Q: The target is the BRCT domain of mouse PAX-interacting protein 1: PGGKPCSQHIISVTGFVDNDRDDLKLMAYLAGAKYTGYLCRSNTVLICKEPSGLKYEKAKEWRIPCVNAQWLGDILLGNFEALRQVQYS

The starting binder is a nanobody, numbered sequentially: DVQLQASGGGSVQAGGSLRLSCVASQNILGMPLMGWYRQVPGSQRERVALIARRIIDYAGSVEGRFTISRDNAKNSIYLQMNNLKPEDSAVYYCRALYSEFYWGQGTQVTVSS

Backbone model:
Amino acid sequence: PGGKPCSQHIISVTGFVDNDRDDLKLMAYLAGAKYTGYLCRSNTVLICKEPSGLKYEKAKEWRIPCVNAQWLGDILLGNFEALRQVQYS
Amino acid sequence: DVQLQASGGGSVQAGGSLRLSCVASQNILGMPLMGWYRQVPGSQRERVALIARRIIDYAGSVEGRFTISRDNAKNSIYLQMNNLKPEDSAVYYCRALYSEFYWGQGTQVTVSS
């Protein structure tokens, strides 16, 4: 209900701490996604502050799309083009 | 490159009301998340109220007493604080996500018993 544009996503994040990470988790839930603190092969998107780090490297190895926080923000603002064109880095 | 100017703090007696305002230097229609945090000395900032699209999240301790709202024409969000308690005394910070996460300057709220 209420527009769940990321209902098929299982999101993890990397490079965000404290309030930023907490707010991204809330945003993911508001978009209808599941959220995990870890990254595993079942995750569908990794939100990265920077394209670096162990989660980032594993996501590339597993071909999980890596995006920035603006991707999720755009989706919440109603810009659903990001959903149709999930980026691969 | 986003500035958030918070105002409206002050001193009130318990049971009173205050309204905080936060004016953004960029169009808030482009900010997927905005809201209010508060901090007492020696503690981490804690969430008070957040707004994302049409969804609002309140901390349990303020639900029913505080109301967040936005006025797109004035590039502002507000926090209406009713039935204030001494426990609500803190520095209140406006917050937004735009190109990245931003904080505003704080505004002091003091509630005396």
């Amino acid at each position: 209900p209420g527009g769940k544009p990321c209902s098929q996503h299982i999101i993890s994040v990397t490079g965000f701490v404290d309030n930023d990470r907490d707010d991204l988790k809330l945003m993911a839930y508001l978009a209808g996604a599941k959220y995990t603190g870890y990254l595993c092969r079942s995750n569908t998107v990794l939100i990265c502050k920077e394209p670096s780090g162990l989660k980032y490297e594993k996501a590339k190895e597993w071909r999980i799309p890596c995006v920035n926080a603006q991707w999720l923000g755009d989706i919440l603002l109603g810009n659903f083009e990001a959903l149709r064109q999930v980026q691969y880095s | 490159d986003v500035q958030l100017q918070a105002s409206g703090g002050g001193s009130v007696q318990a049971g009173g009301s205050l309204r905080l305002s936060c004016v953004a230097s960029q169009n808030i229609l482009g900010m997927p998340l905005m809201g209010w945090y508060r901090q007492v000395p020696g503690s981490q900032r804690e969430r008070v109220a957040l707004i994302a699209r049409r969804i609002i999240d309140y901390a349990g301790s303020v639900e029913g007493r505080f109301t967040i709202s936005r006025d797109n024409a004035k590039n502002s969000i507000y926090l209406q604080m009713n039935n204030l308690k001494p426990e609500d005394s803190a520095v209140y910070y406006c917050r937004a996500l735009y190109s990245e996460f931003y904080w505003g300057q704080g505004t002091q709220v003091t509630v005396s018993s």

A: None of these binders has been made or assayed; every structure and outcome is a prediction.

Q: The first step pairs binder mutations G30S and R95Q. Gly30, in CDR1, grazes target Leu77. Arg95, in CDR3, forms salt bridges with target Asp20 and Asp23, rests against Asn19 and hydrogen-bonds to its backbone. What would you expect the pair to do to binding?

A: Probably weaken it, so the starting design remains the template for further mutations. No reliable binding pose emerges. Glutamine lacks the charge that complements the aspartates, a plausible cause, though G30S may contribute.

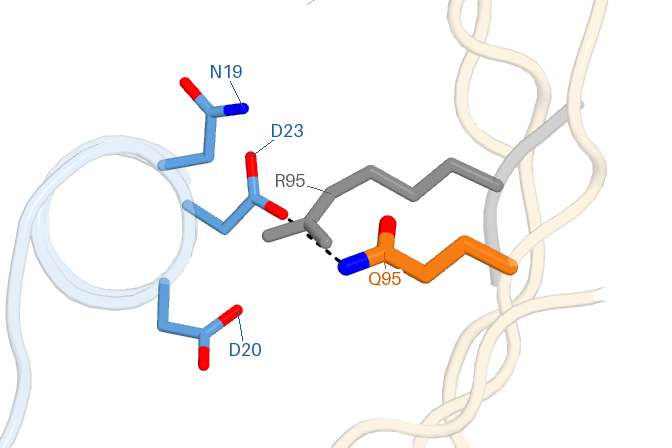
R95Q by target Asn19, Asp20 and Asp23, with the old side chain gray, the new one orange and target residues blue. Only one of the repeated predictions is pictured each time, with dashes for its possible hydrogen bonds; the text goes by what most predictions agree on, which may be fewer bonds.

Q: Leu29, in CDR1, only brushes target Leu77. Is L29S affinity-enhancing, affinity-reducing or affinity-neutral?

A: Predicted affinity-neutral; the template stays. Serine brushes Leu77 too, although binder Leu33 loses its packing on target Asp23, and binder Arg53 on target Leu76. Position 29 seems too peripheral to matter much.

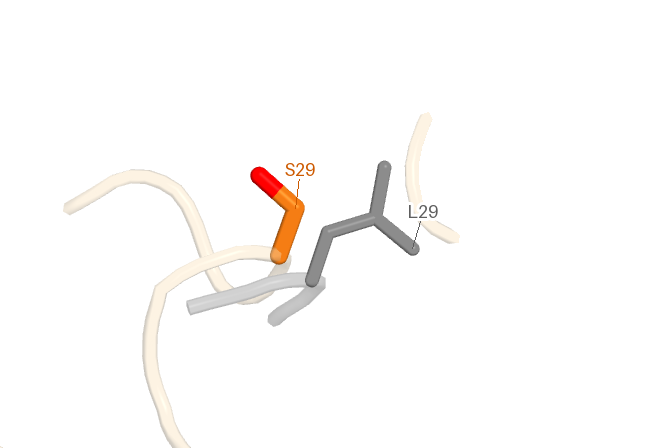
L29S, with no target residue close enough to draw.

Q: R95Y replaces the arginine that binds target Asn19, Asp20 and Asp23. What is the impact on binding strength?

A: Predicted strength decreases sharply, and the mutation is dropped. The complex cannot be placed with confidence. Tyrosine can hydrogen-bond, but probably cannot replace a positive charge between two carboxylates.

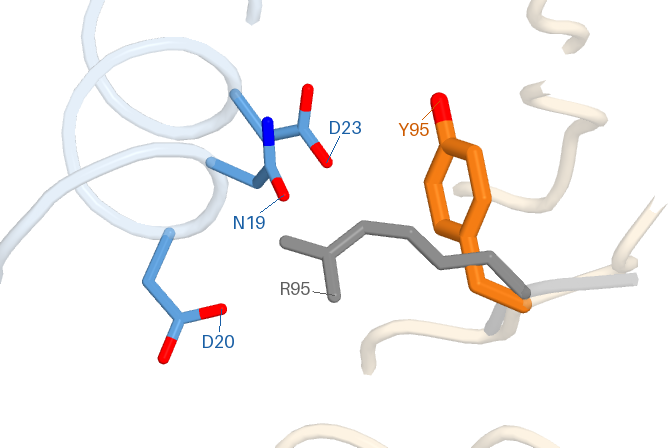
R95Y laid onto the template's pose, by target Asn19, Asp20 and Asp23.

Q: Arg53, in CDR2, lies against target Leu76 and hydrogen-bonds to its backbone. Is R53L predicted to bind more strongly?

A: No, it appears comparable, so the template stands. Leucine gives up the hydrogen bond but contacts both Leu76 and Leu77, perhaps an even trade.

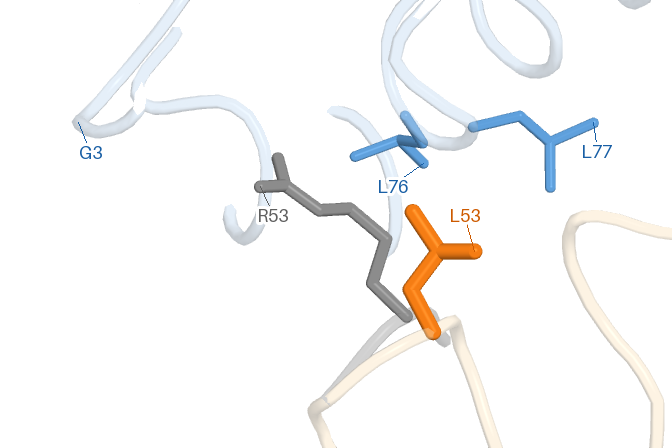
R53L by target Gly3, Leu76 and Leu77.

Q: L29I changes the leucine that skims target Leu77. Does it leave affinity intact?

A: Yes, predicted affinity is intact, and the template is unchanged. Isoleucine skims Leu77 as well. As with serine, this side chain appears to contribute little.

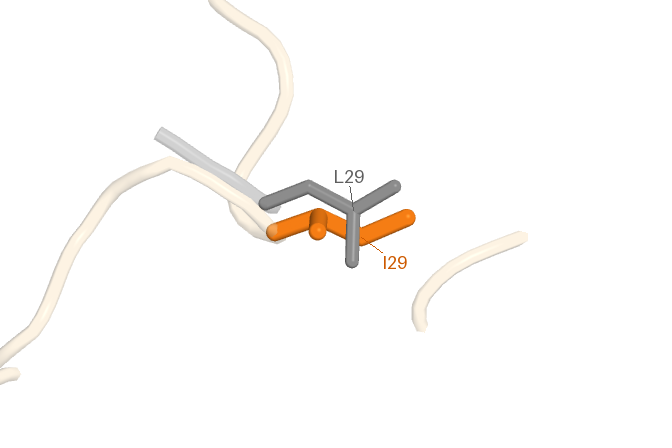
L29I, with no target residue near enough to show.

Q: R95G removes the side chain that pairs with target Asp20 and Asp23 and bonds to Asn19. Would it tighten or loosen the grip?

A: Loosen it greatly, by prediction, so Arg95 stays. No dependable pose is found. Losses with both tiny glycine and bulky tyrosine suggest that the missing charge matters more than size.

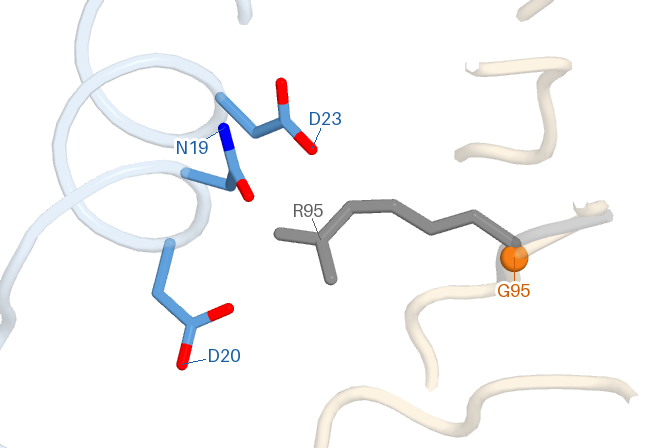
R95G laid onto the template's pose, by target Asn19, Asp20 and Asp23.

Q: Met31, in CDR1, has only glancing contact with target Leu77. What would you expect from M31I?

A: Probably no change in binding; the template holds. Isoleucine is just as marginal. Binder Arg53 trades packing on target Leu76 for a hydrogen bond to the Leu77 backbone, with no apparent net benefit.

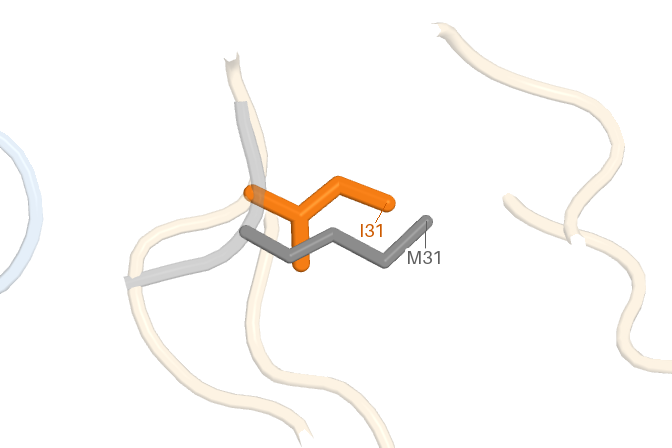
M31I, with no target residue within drawing range.

Q: Leu97, in CDR3, sits against target Met27. How would you categorise L97F?

A: Strongly affinity-enhancing in the predictions, and it becomes the template. Phenylalanine keeps Met27 and reaches target Ala69 and Gln70. Binder Phe101 gains contact with Met27, while binder Leu33 loses target Asp23. The larger ring likely fills space between two target helices that leucine leaves open.

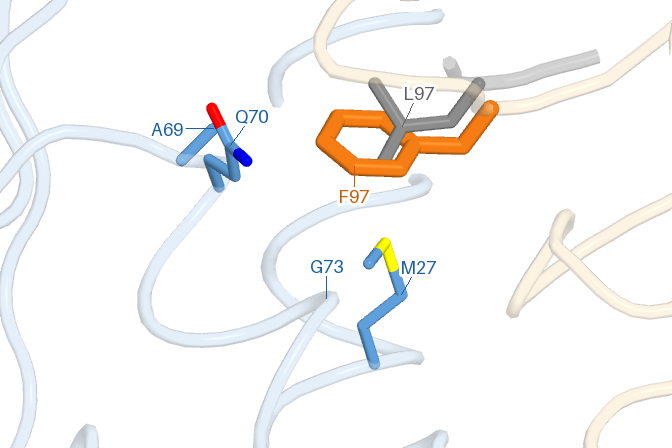
L97F by target Met27, Ala69, Gln70 and Gly73.

Q: Next come P32Y and F101N. Pro32, in CDR1, rests on target Gly73, Leu76 and Leu77. Phe101, in CDR3, covers target Asp20, Asp23, Leu24 and Met27. What is the impact?

A: Predicted binding strength decreases greatly, and neither is kept. There is no trustworthy pose. Tyrosine may crowd the helix at Gly73, and asparagine offers little nonpolar surface; either could be responsible.

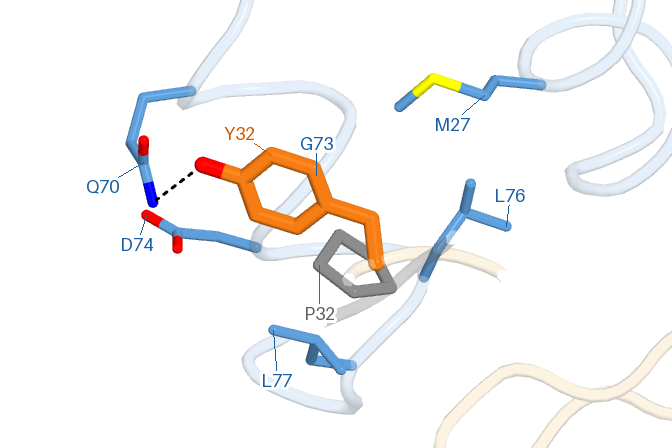
P32Y by target Met27, Gln70, Gly73, Asp74, Leu76 and Leu77.

Q: P32A changes that same proline on target Gly73, Leu76 and Leu77, while A52V changes a CDR2 alanine just reaching target Leu30. Is this variant predicted to bind more strongly?

A: Yes, it appears to, and both enter the template. Ala32 keeps all three contacts, Val52 nestles against target Met27, Leu30 and Leu76, and binder Leu33 regains target Asp23. Fuller coverage of the hydrophobic patch may explain the gain, but neither mutation is isolated.

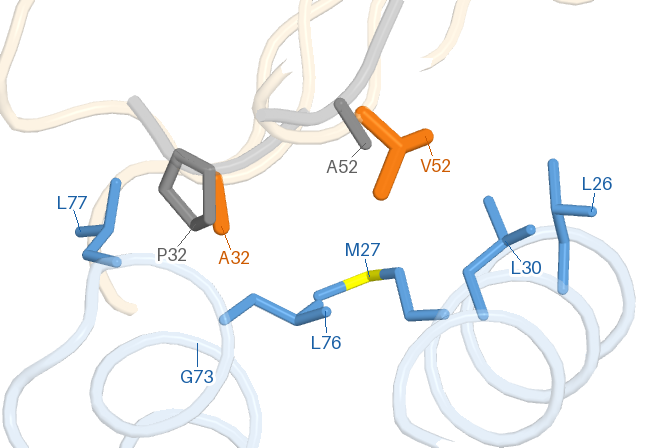
P32A and A52V by target Leu26, Met27, Leu30, Gly73, Leu76 and Leu77.

Q: Now R95W with F97Y. Arg95 holds target Asn19, Asp20 and Asp23; Phe97 contacts target Met27, Ala69, Gln70 and Gly73. Is affinity left intact?

A: No, predicted affinity drops steeply, and both are discarded. The pose becomes uncertain. Losing arginine's charge could suffice, so this says little about tyrosine at 97.

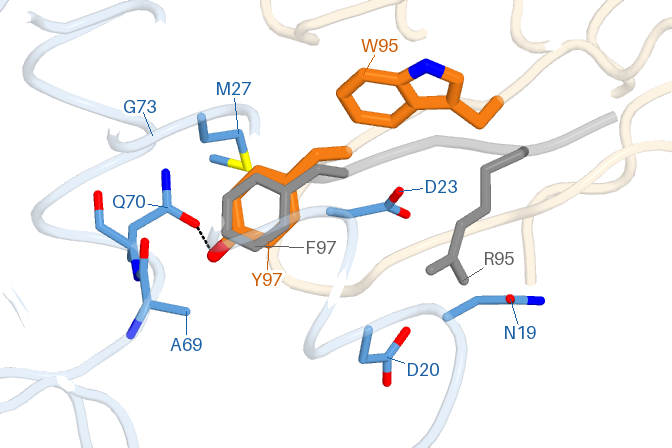
R95W and F97Y by target Asn19, Asp20, Asp23, Met27, Ala69, Gln70 and Gly73.

Q: Gly30 lightly touches target Leu77, and Phe101 spans target Asp20, Asp23, Leu24 and Met27. Would G30F with F101H tighten or loosen the grip?

A: Loosen it considerably, as modelled; the template stays. Phe30 still hardly meets Leu77, and His101 retains only Asp20 and Leu24. The smaller, more polar ring may cover the site poorly, though replacing a flexible glycine could also strain CDR1.

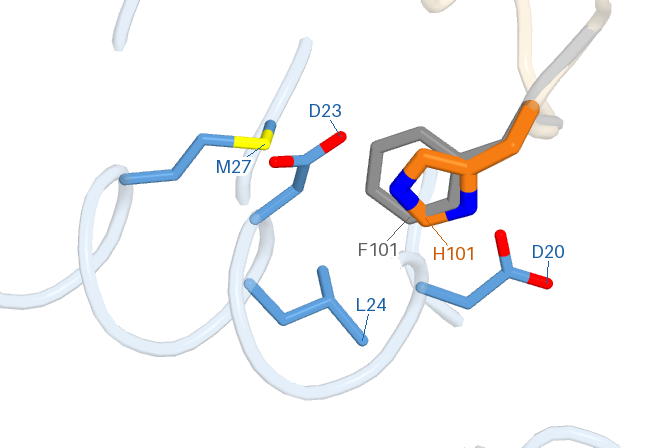
F101H by target Asp20, Asp23, Leu24 and Met27.

Q: Leu50, in CDR2, grazes target Asp23 and Leu26. What would you expect L50I to do to binding?

A: Probably nothing, and it is not adopted. Isoleucine settles against Leu26, while binder Tyr37 loses its packing on target Asn19. These small shifts may cancel.

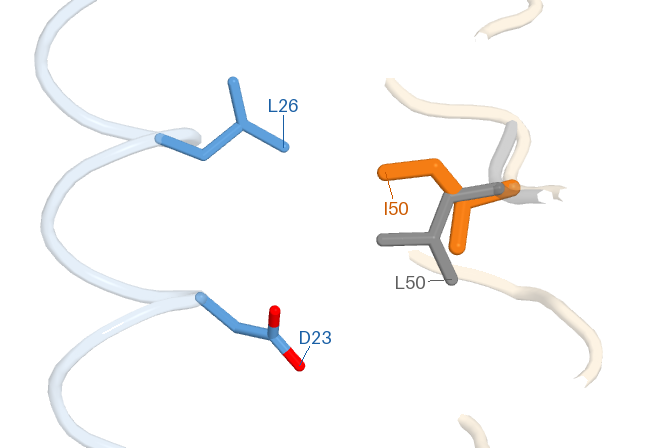
L50I by target Asp23 and Leu26.

Q: L50Q changes that leucine at the edge of target Asp23 and Leu26, and F101D changes the ring over target Asp20, Asp23, Leu24 and Met27. Which category fits?

A: Strongly affinity-reducing, by prediction, so the template remains. No convincing pose results. Aspartate would remove the ring and bring negative charge near two target aspartates, a likely penalty, though L50Q's share is unknown.

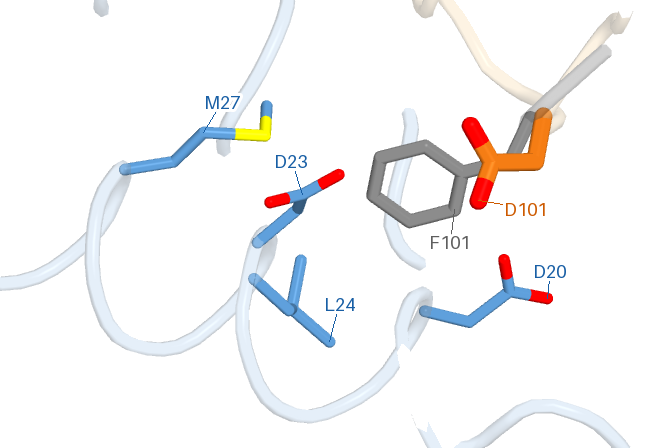
F101D laid onto the template's pose, by target Asp20, Asp23, Leu24 and Met27.

Q: This step combines R53G and I55D in CDR2. Arg53 leans on target Leu76, and Ile55 on target Leu30. What is the impact?

A: Predicted binding strength increases, and the pair joins the template. Gly53 scarcely reaches Leu76, but Asp55 keeps Leu30 and forms a salt bridge with target Lys4. Binder Asp57 also comes to rest on target Leu26. The new charge pair may drive the gain, though glycine could help by relaxing the loop.

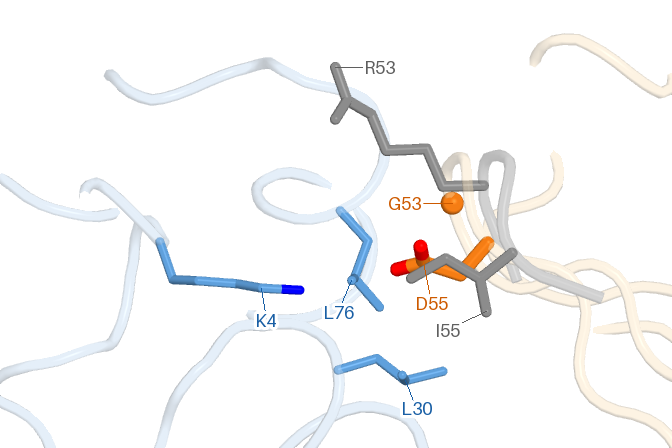
R53G and I55D by target Lys4, Leu30 and Leu76.

Q: Leu33, in CDR1, contacts target Asp23 and Met27; Asp55 pairs with target Lys4 and touches Leu30. Is L33I with D55E predicted to bind more strongly?

A: No, it appears weaker, and neither is carried forward. Ile33 keeps both contacts, and binder Arg47 gains target Leu26. Glu55 keeps Leu30 but loses the salt bridge. Its extra length may misplace the charge, although isoleucine's branching could also cost something.

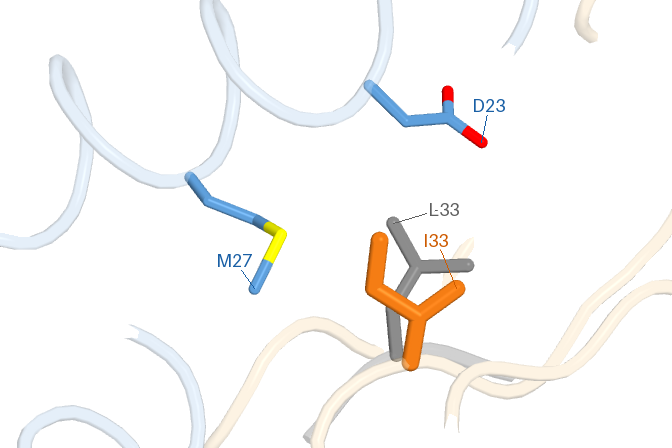
L33I by target Asp23 and Met27.

Q: Val52 fits against target Met27 and Leu30. Does V52F leave affinity intact?

A: No, predicted affinity drops, so valine stays. Phenylalanine keeps both contacts and adds target Leu26, so the contacts alone do not explain the loss. The ring may be too bulky here.

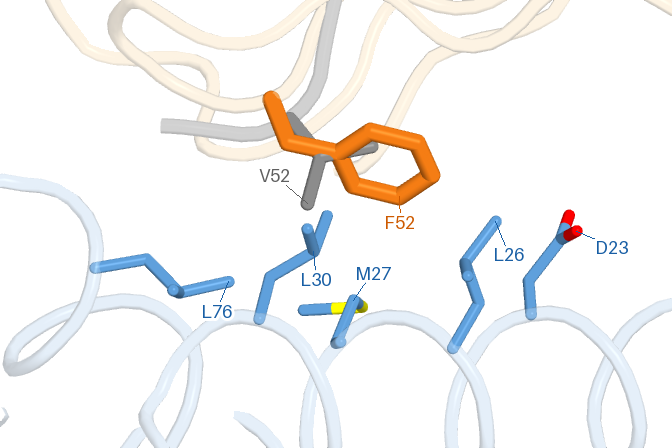
V52F by target Asp23, Leu26, Met27, Leu30 and Leu76.

Q: Arg95 bridges target Asp20 and Asp23 and bonds to the Asn19 backbone. Would R95S tighten or loosen the grip?

A: It is expected to loosen it, and is not kept. Serine only grazes Asp23. Binder Phe101 gains contact with target Phe16, and binder Trp103 a hydrogen bond to target Asp20, but these apparently cannot make up for the salt bridges.

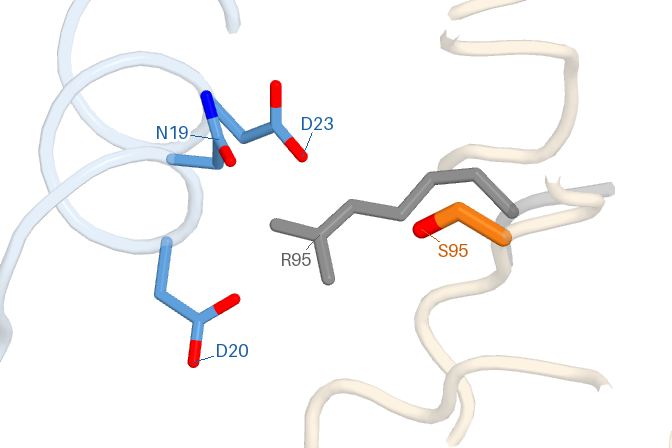
R95S by target Asn19, Asp20 and Asp23.

Q: Which design comes out best overall?

A: The template carrying P32A, A52V, R53G, I55D and L97F. It has a confidently modelled interface and is predicted to bind far better than the start: DVQLQASGGGSVQAGGSLRLSCVASQNILGMALMGWYRQVPGSQRERVALIVGRDIDYAGSVEGRFTISRDNAKNSIYLQMNNLKPEDSAVYYCRAFYSEFYWGQGTQVTVSS

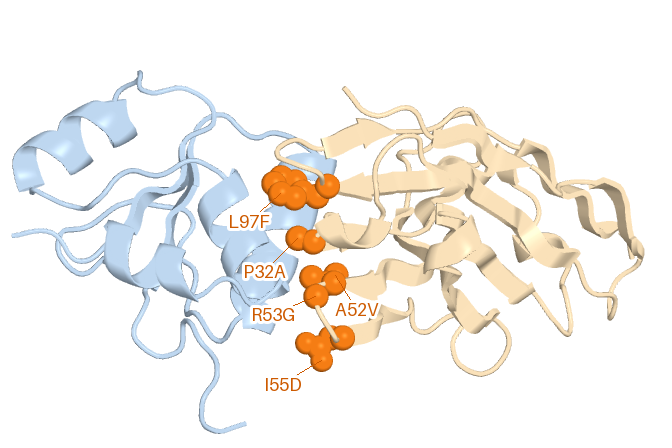
The final complex, with the target pale blue, the binder pale orange and side chains that differ from the start as orange spheres.

Q: What does this target want from a binder?

A: The predictions favor charge pairs flanking a snug hydrophobic centre. Binder Arg95 meets target Asp20 and Asp23, and every variant replacing it fares worse. At the other edge, a short acidic residue, Asp55, suits target Lys4.

Between them, the predictions favor phenylalanine at 97, the clearest single gain, against target Met27, Ala69 and Gln70. Phe101 covers target Leu24 and Met27, and Leu33 also meets Met27. Compact nonpolar side chains suit 32, against target Gly73, Leu76 and Leu77, and 52, against target Met27 and Leu30. Framework Tyr37 hydrogen-bonds to target Asp23, and framework Trp103 lies against target Asn19. Binder positions 29, 31, 50 and 53 tolerate the single mutations tried.

The predictions argue against losing the charge at 95 or putting a bulky ring at 52. Polar residues at 101, tyrosine at 32 and glutamate at 55 also look unfavorable, though each appears only alongside another mutation.